The target was a YmaF family protein from Bacillota.

Target sequence: MTVEPQGNFNSDHDSKKRTQTHVHEYLGSTKIDASVVPHNHRFAGVTGEAIPEGNSHVHQLFGNTDFFVGHLHELGAKTGPAIPVGKGRHIHFAYGKTTKDAGHIHEFIFATLIEDPSGKD

Starting minibinder sequence: GISVREVIRFIKIMLKQLNKMVGEEEGREERRGSRRLIRIFEKKKGKNLSAREMKRIFLDFARENGLPLFDQLALIFFPNQ

Structure prediction before any mutation:
């Protein structure tokens, strides 16, 4: 039985990488949508683990906004690269558009909090 | 604590990252807001602003301009105020 050419080895092995890196808590607000009634939505969550990219890393995130004005939205983003904020700590930016609900979407641009666990780098 | 000079430096780094990541239209108000906030803090170079005073500048700016990013940055830079 040959083991080398059996499809996509790297995807299976990559999915089993279990070494903890770090995550970022985040909280923020969407921009206001004013197409019907001016409002925004608030959200909080935690990113996934660090994903190496170029000379830096990024994180994936996925979450829901608060329920307000009779609806909520989902949001997802891949962050930008690490941004140093002093003392060896870093944050990331994320931007995008929520899912559509109640006939509209909201744009968002936000920054994460610093890494957790901190001080491991 | 963080200094006025360090706040200015961070906002400039943030602006550079916004320019790289976010489309021109999608980030226009945040970029404009960043430049305005830099100017506000540059007028305060050489003053001994407390962390509380600097946090208030961020929060007032965010409220006046409807820019929640700057509320978040206040939390990052001034978490204990």
């Amino acid at each position: 039985m040959t083991v080398e050419p059996q499809g996509n080895f790297n995807s299976d092995h990559d999915s089993k990488k279990r070494t903890q890196t770090h995550v970022h808590e985040y909280l923020g607000s969407t921009k206001i949508d004013a197409s019907v009634v001016p409002h925004n939505h608030r959200f909080a969550g935690v990113t996934g683990e660090a994903i190496p990219e170029g000379n830096s890393h990024v994180h994936q995130l996925f979450g829901n906004t608060d329920f307000f004005v009779g609806h909520l939205h989902e949001l997802g983003a891949k962050t930008g690269p690490a941004i140093p904020v002093g003392k060896g700590r870093h944050i990331h930016f994320a931007y995008g558009k929520t899912t559509k609900d109640a006939g509209h979407i909201h744009e968002f641009i936000f920054a994460t909090l610093i890494e957790d666990p901190s001080g491991k780098d | 604590g963080i200094s006025v000079r360090e706040v200015i430096r961070f906002i400039k780094i943030m602006l550079k990252q916004l320019n790289k990541m976010v489309g021109e239209e999608e980030g226009r108000e945040e970029r404009r807001g960043s430049r305005r906030l830099i100017r506000i803090f540059e007028k305060k170079k050489g003053k001994n602003l407390s962390a509380r005073e600097m946090k208030r500048i961020f929060l007032d700016f965010a409220r006046e301009n409807g820019l929640p990013l700057f509320d978040q940055l206040a939390l990052i830079f001034f978490p204990n105020q």

All structures and effects described here are predictions from a structural model, and none has been verified by experiment.

The first mutant changed the binder's Glu30 to Gly and was predicted to diminish binding greatly. In the starting design, this helix 2 glutamate formed a salt bridge with the target's Lys31 and rested against its Ile109. The mutant could not be placed reliably on the target. Glycine has no side chain to make either contact and tends to destabilize helices, so both effects may have contributed. Glu30 was kept.

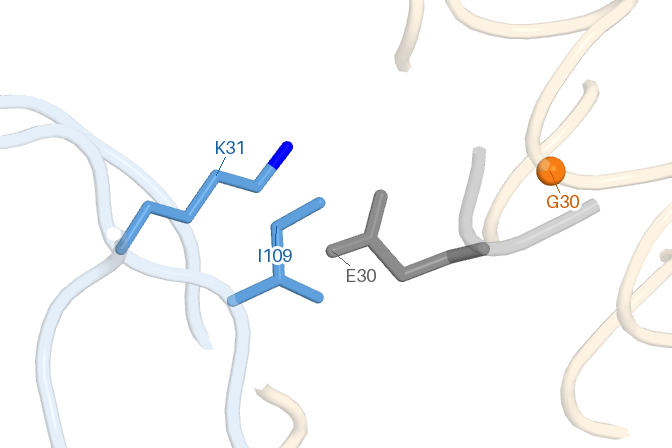
Glu30 to Gly, overlaid on the earlier design's pose, with the old side chain in gray, the new residue in orange and the target's Lys31 and Ile109 in blue. The close-ups each come from a single predicted structure, whose polar contacts are dashed; the text follows the consensus of the predictions, so the two can differ.

Mutating Met14 to Leu, in helix 1 of the binder, left predicted binding essentially unchanged. Both side chains lay against the target's Phe93, suggesting that one medium-sized hydrophobic residue could stand in for another beside this ring. The starting sequence remained the best design so far.

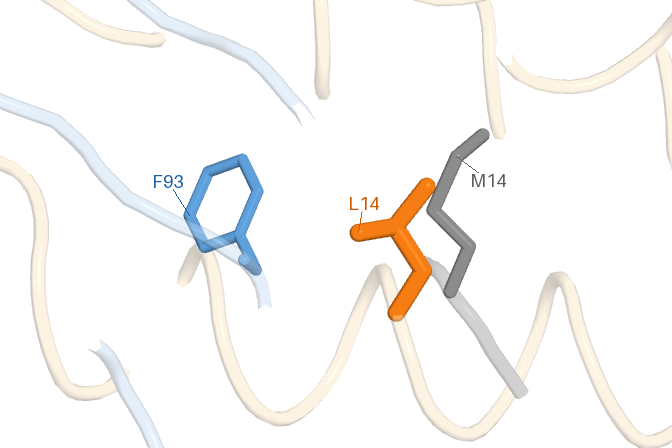
Met14 to Leu, beside the target's Phe93.

At the same position, Met14 to His was predicted to diminish binding. Histidine still touched the target's Phe93, but the binder's Gln17 lost its contact with that ring. Since leucine had been tolerated, the more polar, rigid imidazole was probably a poorer match for this hydrophobic surface. Met14 stayed.

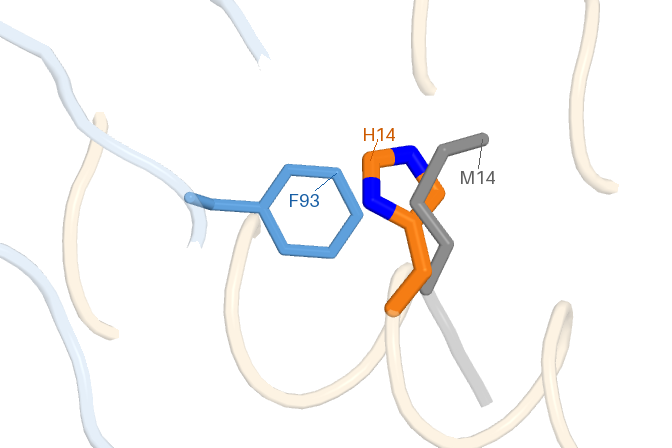
Met14 to His, beside the target's Phe93.

A large boost in binding was predicted for Phe10 to Ile, also in helix 1. Phenylalanine had contacted the target's Val85 and Ile91, whereas isoleucine touched only Val85. Elsewhere, however, the binder's Gln17 gained a hydrogen bond to the backbone of target Pro81, and its Glu26 came against target Glu107. The smaller side chain may have let the binder settle more favorably. This mutant became the best design so far.

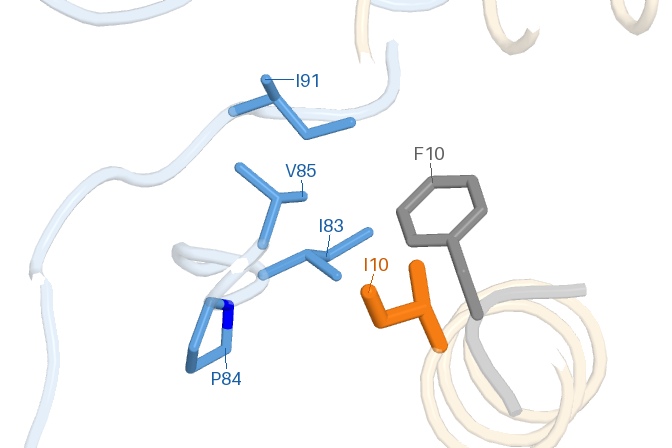
Phe10 to Ile, with the target's Ile83, Pro84, Val85 and Ile91.

The next mutant combined Arg9 to Lys in helix 1 with Ile76 to Ala in helix 4, and was predicted to diminish binding. Neither residue at position 9 made a persistent contact with the target. Ala76 kept the contact with target Ile91 but no longer reached Val85, while the binder's Leu75 picked up target Leu113. Reduced coverage of Val85 was a plausible cost, although the two mutations were not tested separately. The pair was dropped.

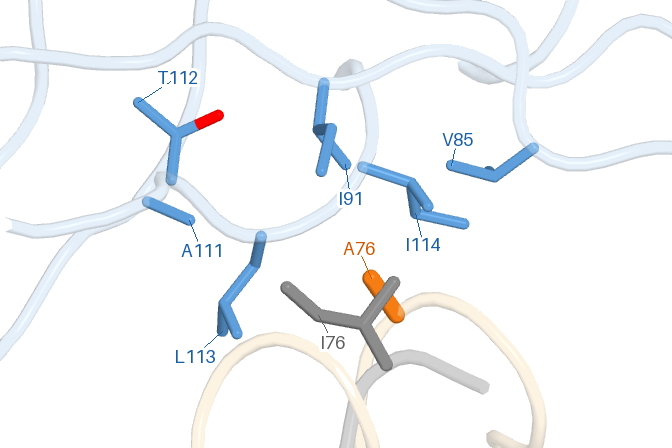
Ile76 to Ala, with target residues including Val85, Ile91 and Leu113.

Changing Gly27 to Asn in helix 2 diminished predicted binding. Glycine had only grazed the target's Lys31 and Ile109, and asparagine made firmer contact with Ile109. However, the binder's Glu26 lost its backbone hydrogen bond to target Lys31, its Val22 left target Tyr95, and its Met21 traded target Gly80 for Tyr95. Making room for a side chain apparently disturbed the neighbors, and Gly27 was retained.

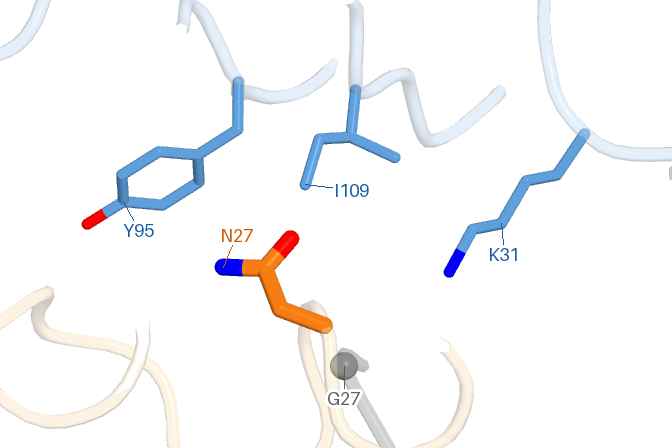
Gly27 to Asn, with the target's Lys31, Tyr95 and Ile109.

Together, Gln17 to Ile in helix 1 and Leu69 to Tyr in helix 4 were predicted to diminish binding sharply. Ile17 touched the target's Ile83 and Phe93, but could not replace the glutamine's hydrogen bond to the Pro81 backbone. Tyr69 kept target Phe93 and lost Phe110. The binder's Met14 and Met21 gained contacts, while its Glu26 parted from target Tyr95 and Glu107. Either mutation could have been responsible, and neither was carried forward.

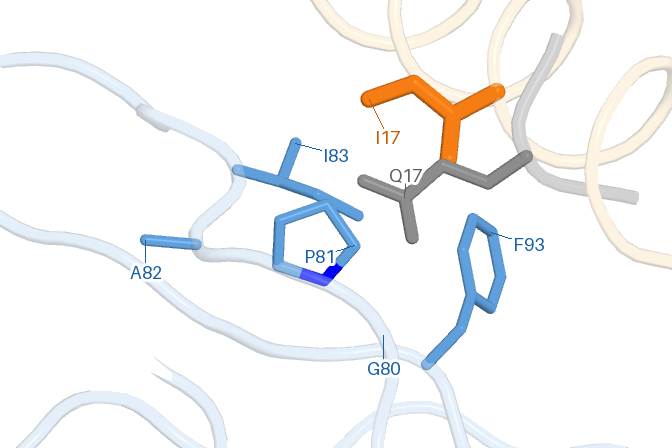
Gln17 to Ile, with the target's Gly80, Pro81, Ala82, Ile83 and Phe93.

Pairing Ile76 to Ala with Phe77 to Leu, both in helix 4, was predicted to boost binding. Ala76 gave up the target's Val85 and sat against its Ile91 and Leu113. Leu77 now covered Val85, which phenylalanine had scarcely reached. The binder's Met14 also gained target Ile83, and its Leu73 gained target Ala111. Leucine may thus have supplied the contact missing from the earlier Ala76 mutant. Both mutations entered the best design so far.

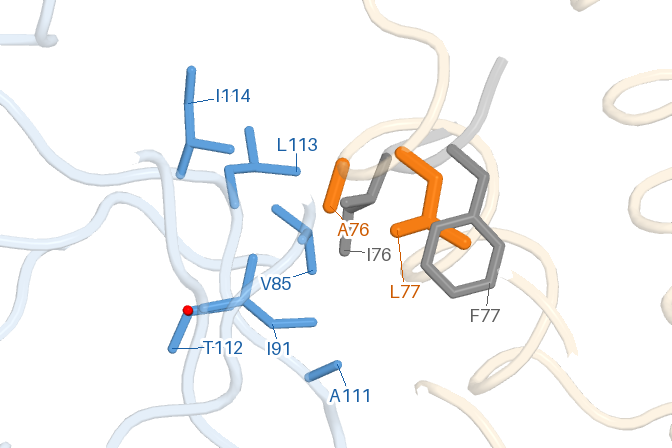
Ile76 to Ala and Phe77 to Leu, with target residues including Val85, Ile91, Ala111 and Leu113.

In helix 1, Leu18 to Phe was predicted to diminish binding. Phenylalanine preserved the contact with the target's Phe93 and added one with its Ile109, so the contacts alone did not explain the result. A rigid ring may have been harder to accommodate here than an aliphatic chain. The mutation was set aside.

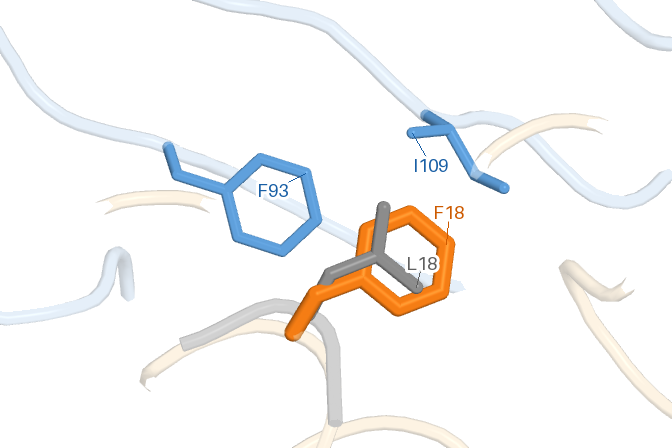
Leu18 to Phe, with the target's Phe93 and Ile109.

Predicted binding was greatly diminished by Leu73 to Arg in helix 4. Leucine had rested on the target's Ala111, whereas arginine merely brushed its Phe93. The binder's Met14 gained target Ile91, but its Val22 and Glu26 lost target Phe93 and Glu107, respectively. A long, charged side chain was probably ill suited to this nonpolar patch, where it formed no salt bridge. Leu73 was kept.

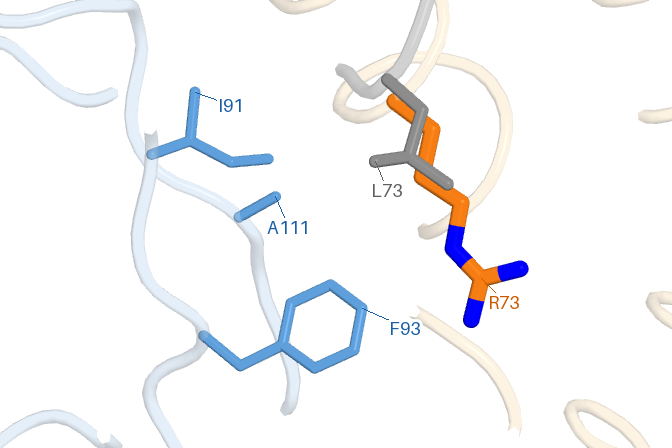
Leu73 to Arg, with the target's Ile91, Phe93 and Ala111.

The helix 1 mutation Ile10 to Trp was predicted to diminish binding severely. Tryptophan reached the target's Pro84 as well as Val85, and some contacts formed elsewhere. Yet the binder's Ile13 lost target Ile83, its Val22 lost target Phe93, and its Gln17 no longer hydrogen bonded to target Pro81. That bond had also been absent with Phe10, suggesting that a bulky aromatic residue here pushed the helix out of its preferred seat. Ile10 remained.

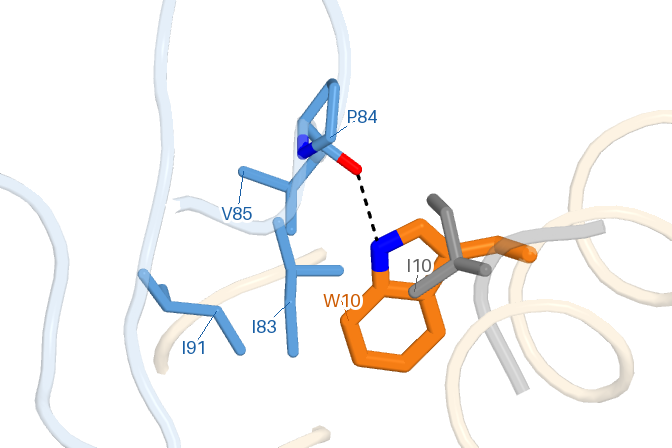
Ile10 to Trp, with the target's Ile83, Pro84, Val85 and Ile91.

A mutant carrying Glu26 to Lys in helix 2 and Pro68 to Ile in helix 4 showed greatly diminished binding in the prediction. Lysine replaced a like-charge pairing with the target's Glu107 by a salt bridge, but the backbone hydrogen bond to target Lys31 disappeared. Ile68, like proline, only skimmed the target. The binder's Met14 also lost target Ile83, and its Val22 lost target Phe93. The salt bridge apparently could not offset these losses, though the cost could not be assigned to either mutation. Both were discarded.

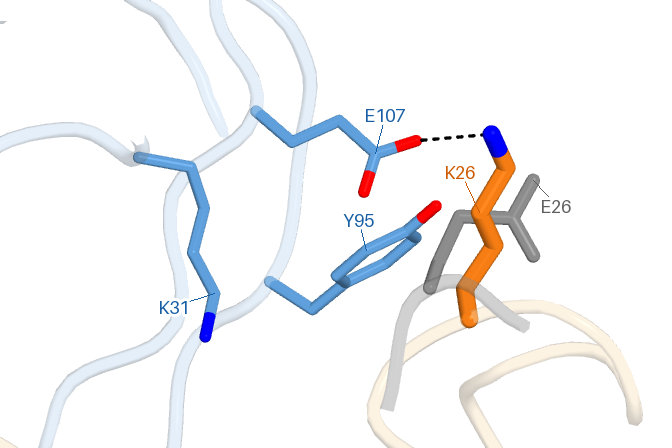
Glu26 to Lys, with the target's Lys31, Tyr95 and Glu107.

Changing Leu18 to Met in helix 1 was predicted to boost binding. The contacts offered no clear reason: both residues lay against the target's Phe93, and the binder's Ala76 lost target Ile91. Flexible, unbranched methionine may have fitted against the ring more comfortably than either leucine or phenylalanine. Met18 joined the best design so far.

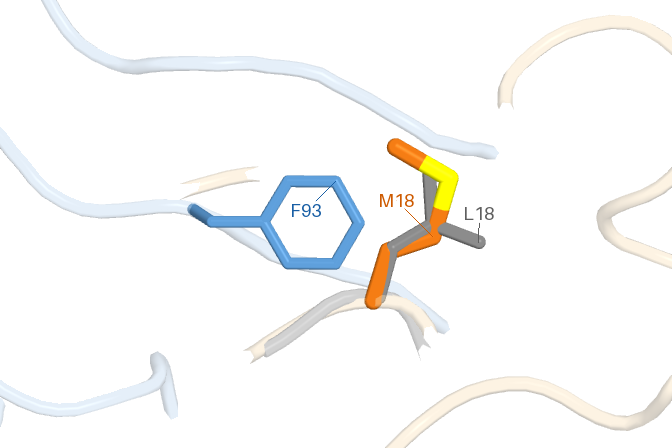
Leu18 to Met, beside the target's Phe93.

At the neighboring position, Gln17 to Met diminished predicted binding. Methionine kept the contacts with the target's Pro81 and Ile83 and added Phe93, but could not donate a hydrogen bond to the Pro81 backbone. The binder's Met14 also lost target Ile83. In agreement with the earlier mutant containing Ile17, this suggested that the amide's hydrogen bond was worth more than extra hydrophobic contact. Gln17 was retained.

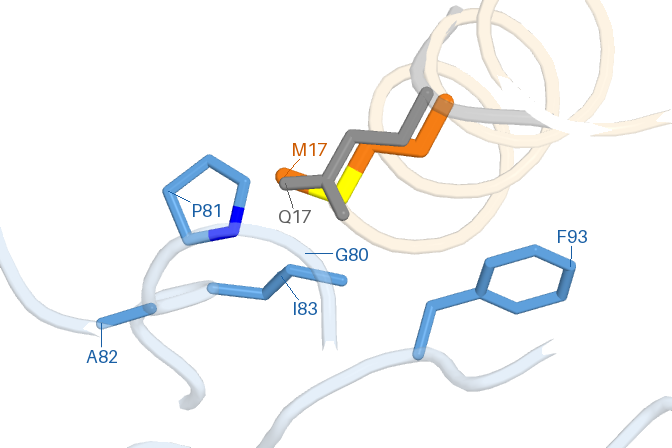
Gln17 to Met, with the target's Gly80, Pro81, Ala82, Ile83 and Phe93.

Two mutations in helix 4, Pro68 to Asn and Gln72 to Thr, were together predicted to boost binding. Proline had made no lasting contact, whereas asparagine lay against the target's Gly28 and Ser29 and hydrogen bonded to the Ser29 backbone. Thr72 lost the glutamine's hydrogen bond to target Leu27, but kept the one to Ala111 and the contact with Phe110. The binder's Leu69 exchanged target Ala111 for Phe93, and its Ala76 regained target Ile91. The new hold on the target strand may have helped, but neither mutation was tested alone. Both were carried forward.

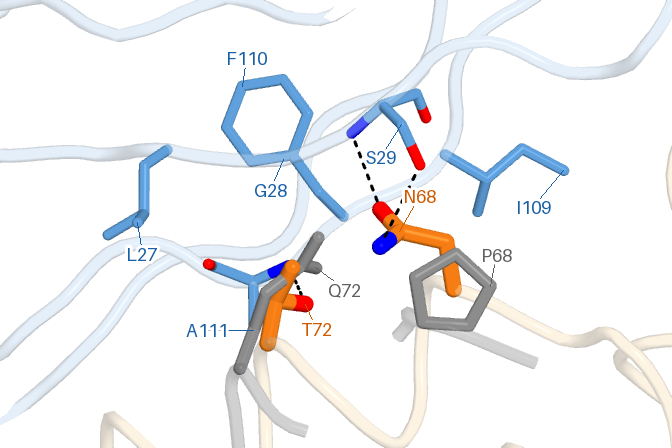
Pro68 to Asn and Gln72 to Thr, with target residues including Leu27, Gly28, Ser29, Phe110 and Ala111.

Leu69 to Phe, in helix 4, made no appreciable difference to predicted binding. The ring touched the same target residues as leucine, namely Phe93, Ile109 and Phe110, and the binder's Glu26 gained a salt bridge with target Lys97. This hydrophobic site seemed to accept either side chain, and the best design so far kept Leu69.

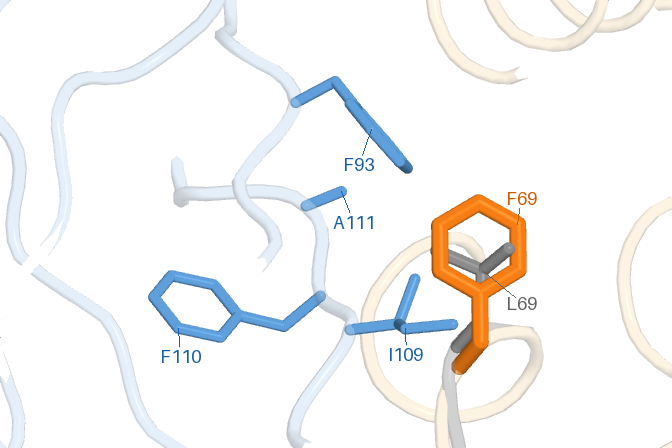
Leu69 to Phe, with the target's Phe93, Ile109, Phe110 and Ala111.

When Leu69 to Phe was combined with Ala76 to Val, binding was predicted to diminish greatly. Both positions kept their target partners. Despite some gains elsewhere, the binder's Glu26 lost its backbone hydrogen bond to target Lys31, its Asn68 lost target Gly28, and its Thr72 lost target Phe110. Because Phe69 alone had been neutral, the result implicated Val76, at least in this combination. Enlarging both residues may have shifted helix 4, and the pair was not kept.

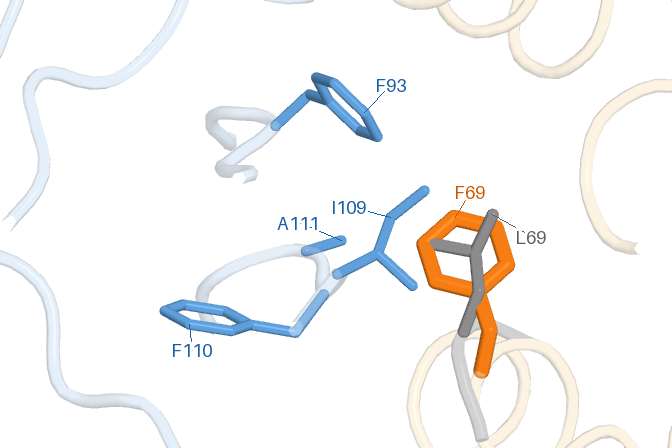
Leu69 to Phe in the double mutant, with the target's Phe93, Ile109, Phe110 and Ala111.

Predicted binding stayed about the same with Ile13 to Gln in helix 1 and Leu75 to Ile in helix 4. Gln13 preserved the contact with the target's Ile83, while Ile75 left target Leu27 and only grazed Leu113. The binder's Ile10 gained target Ile83 as its Met14 lost it, and its Ala76 lost target Ile91. These positions may have been tolerant, or opposing effects may have canceled. Neither mutation was adopted.

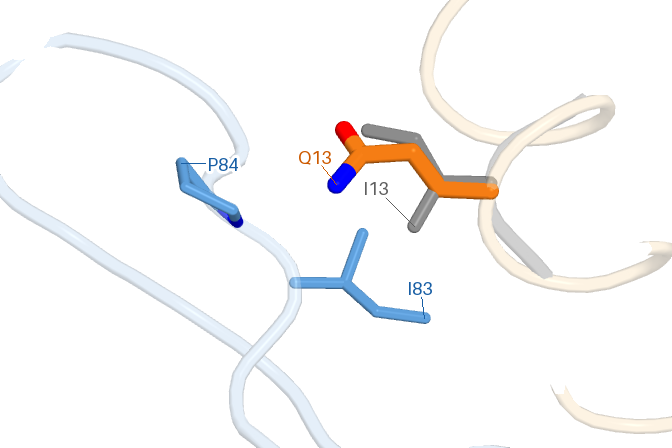
Ile13 to Gln, with the target's Ile83 and Pro84.

The best design overall carried Phe10 to Ile, Leu18 to Met, Pro68 to Asn, Gln72 to Thr, Ile76 to Ala and Phe77 to Leu. Together, these mutations were predicted to boost binding greatly over the starting design, and the interface was modelled with confidence.

Final sequence: GISVREVIRIIKIMLKQMNKMVGEEEGREERRGSRRLIRIFEKKKGKNLSAREMKRIFLDFARENGLNLFDTLALALFPNQ

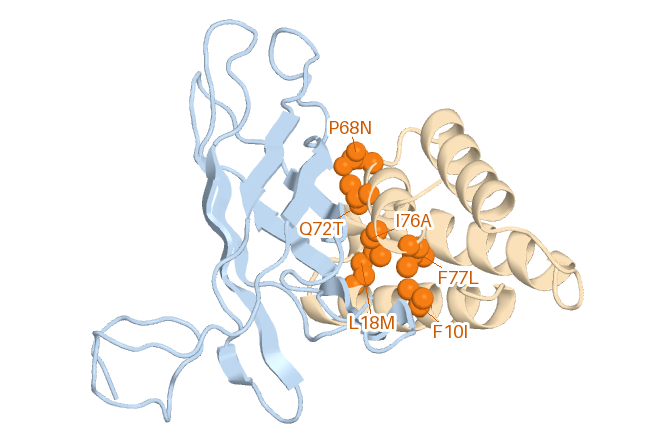
The final complex, with the target in pale blue, the binder in pale orange and the side chains that differ from the start as orange spheres.

The predictions favored a binder that covered the target's hydrophobic strands with nonpolar side chains of moderate size. In helix 1, this meant Ile10 against target Val85, with Met or Leu at position 14 and Met18 against target Phe93. In helix 4, it meant Leu or Phe at position 69 against target Phe93, Ile109 and Phe110, Leu73 against target Ala111, and a small Ala76 paired with Leu77 over target Ile91, Leu113 and Val85.

Around this core, the favored polar residues bonded to the target's backbone: Gln17 to target Pro81, and the pair Asn68 and Thr72 to target Ser29 and Ala111. In helix 2, the predictions favored Glu30 for its salt bridge with target Lys31, a glycine at position 27, and an intact backbone hydrogen bond from Glu26 to that same lysine.

The changes to avoid in the binder were aromatic residues at positions 10 and 18, histidine at 14, arginine at 73, a hydrophobic replacement for Gln17, glycine at 30, and Val76 alongside Phe69. An added contact or salt bridge often failed to boost predicted binding when it came at the expense of existing hydrogen bonds and packing.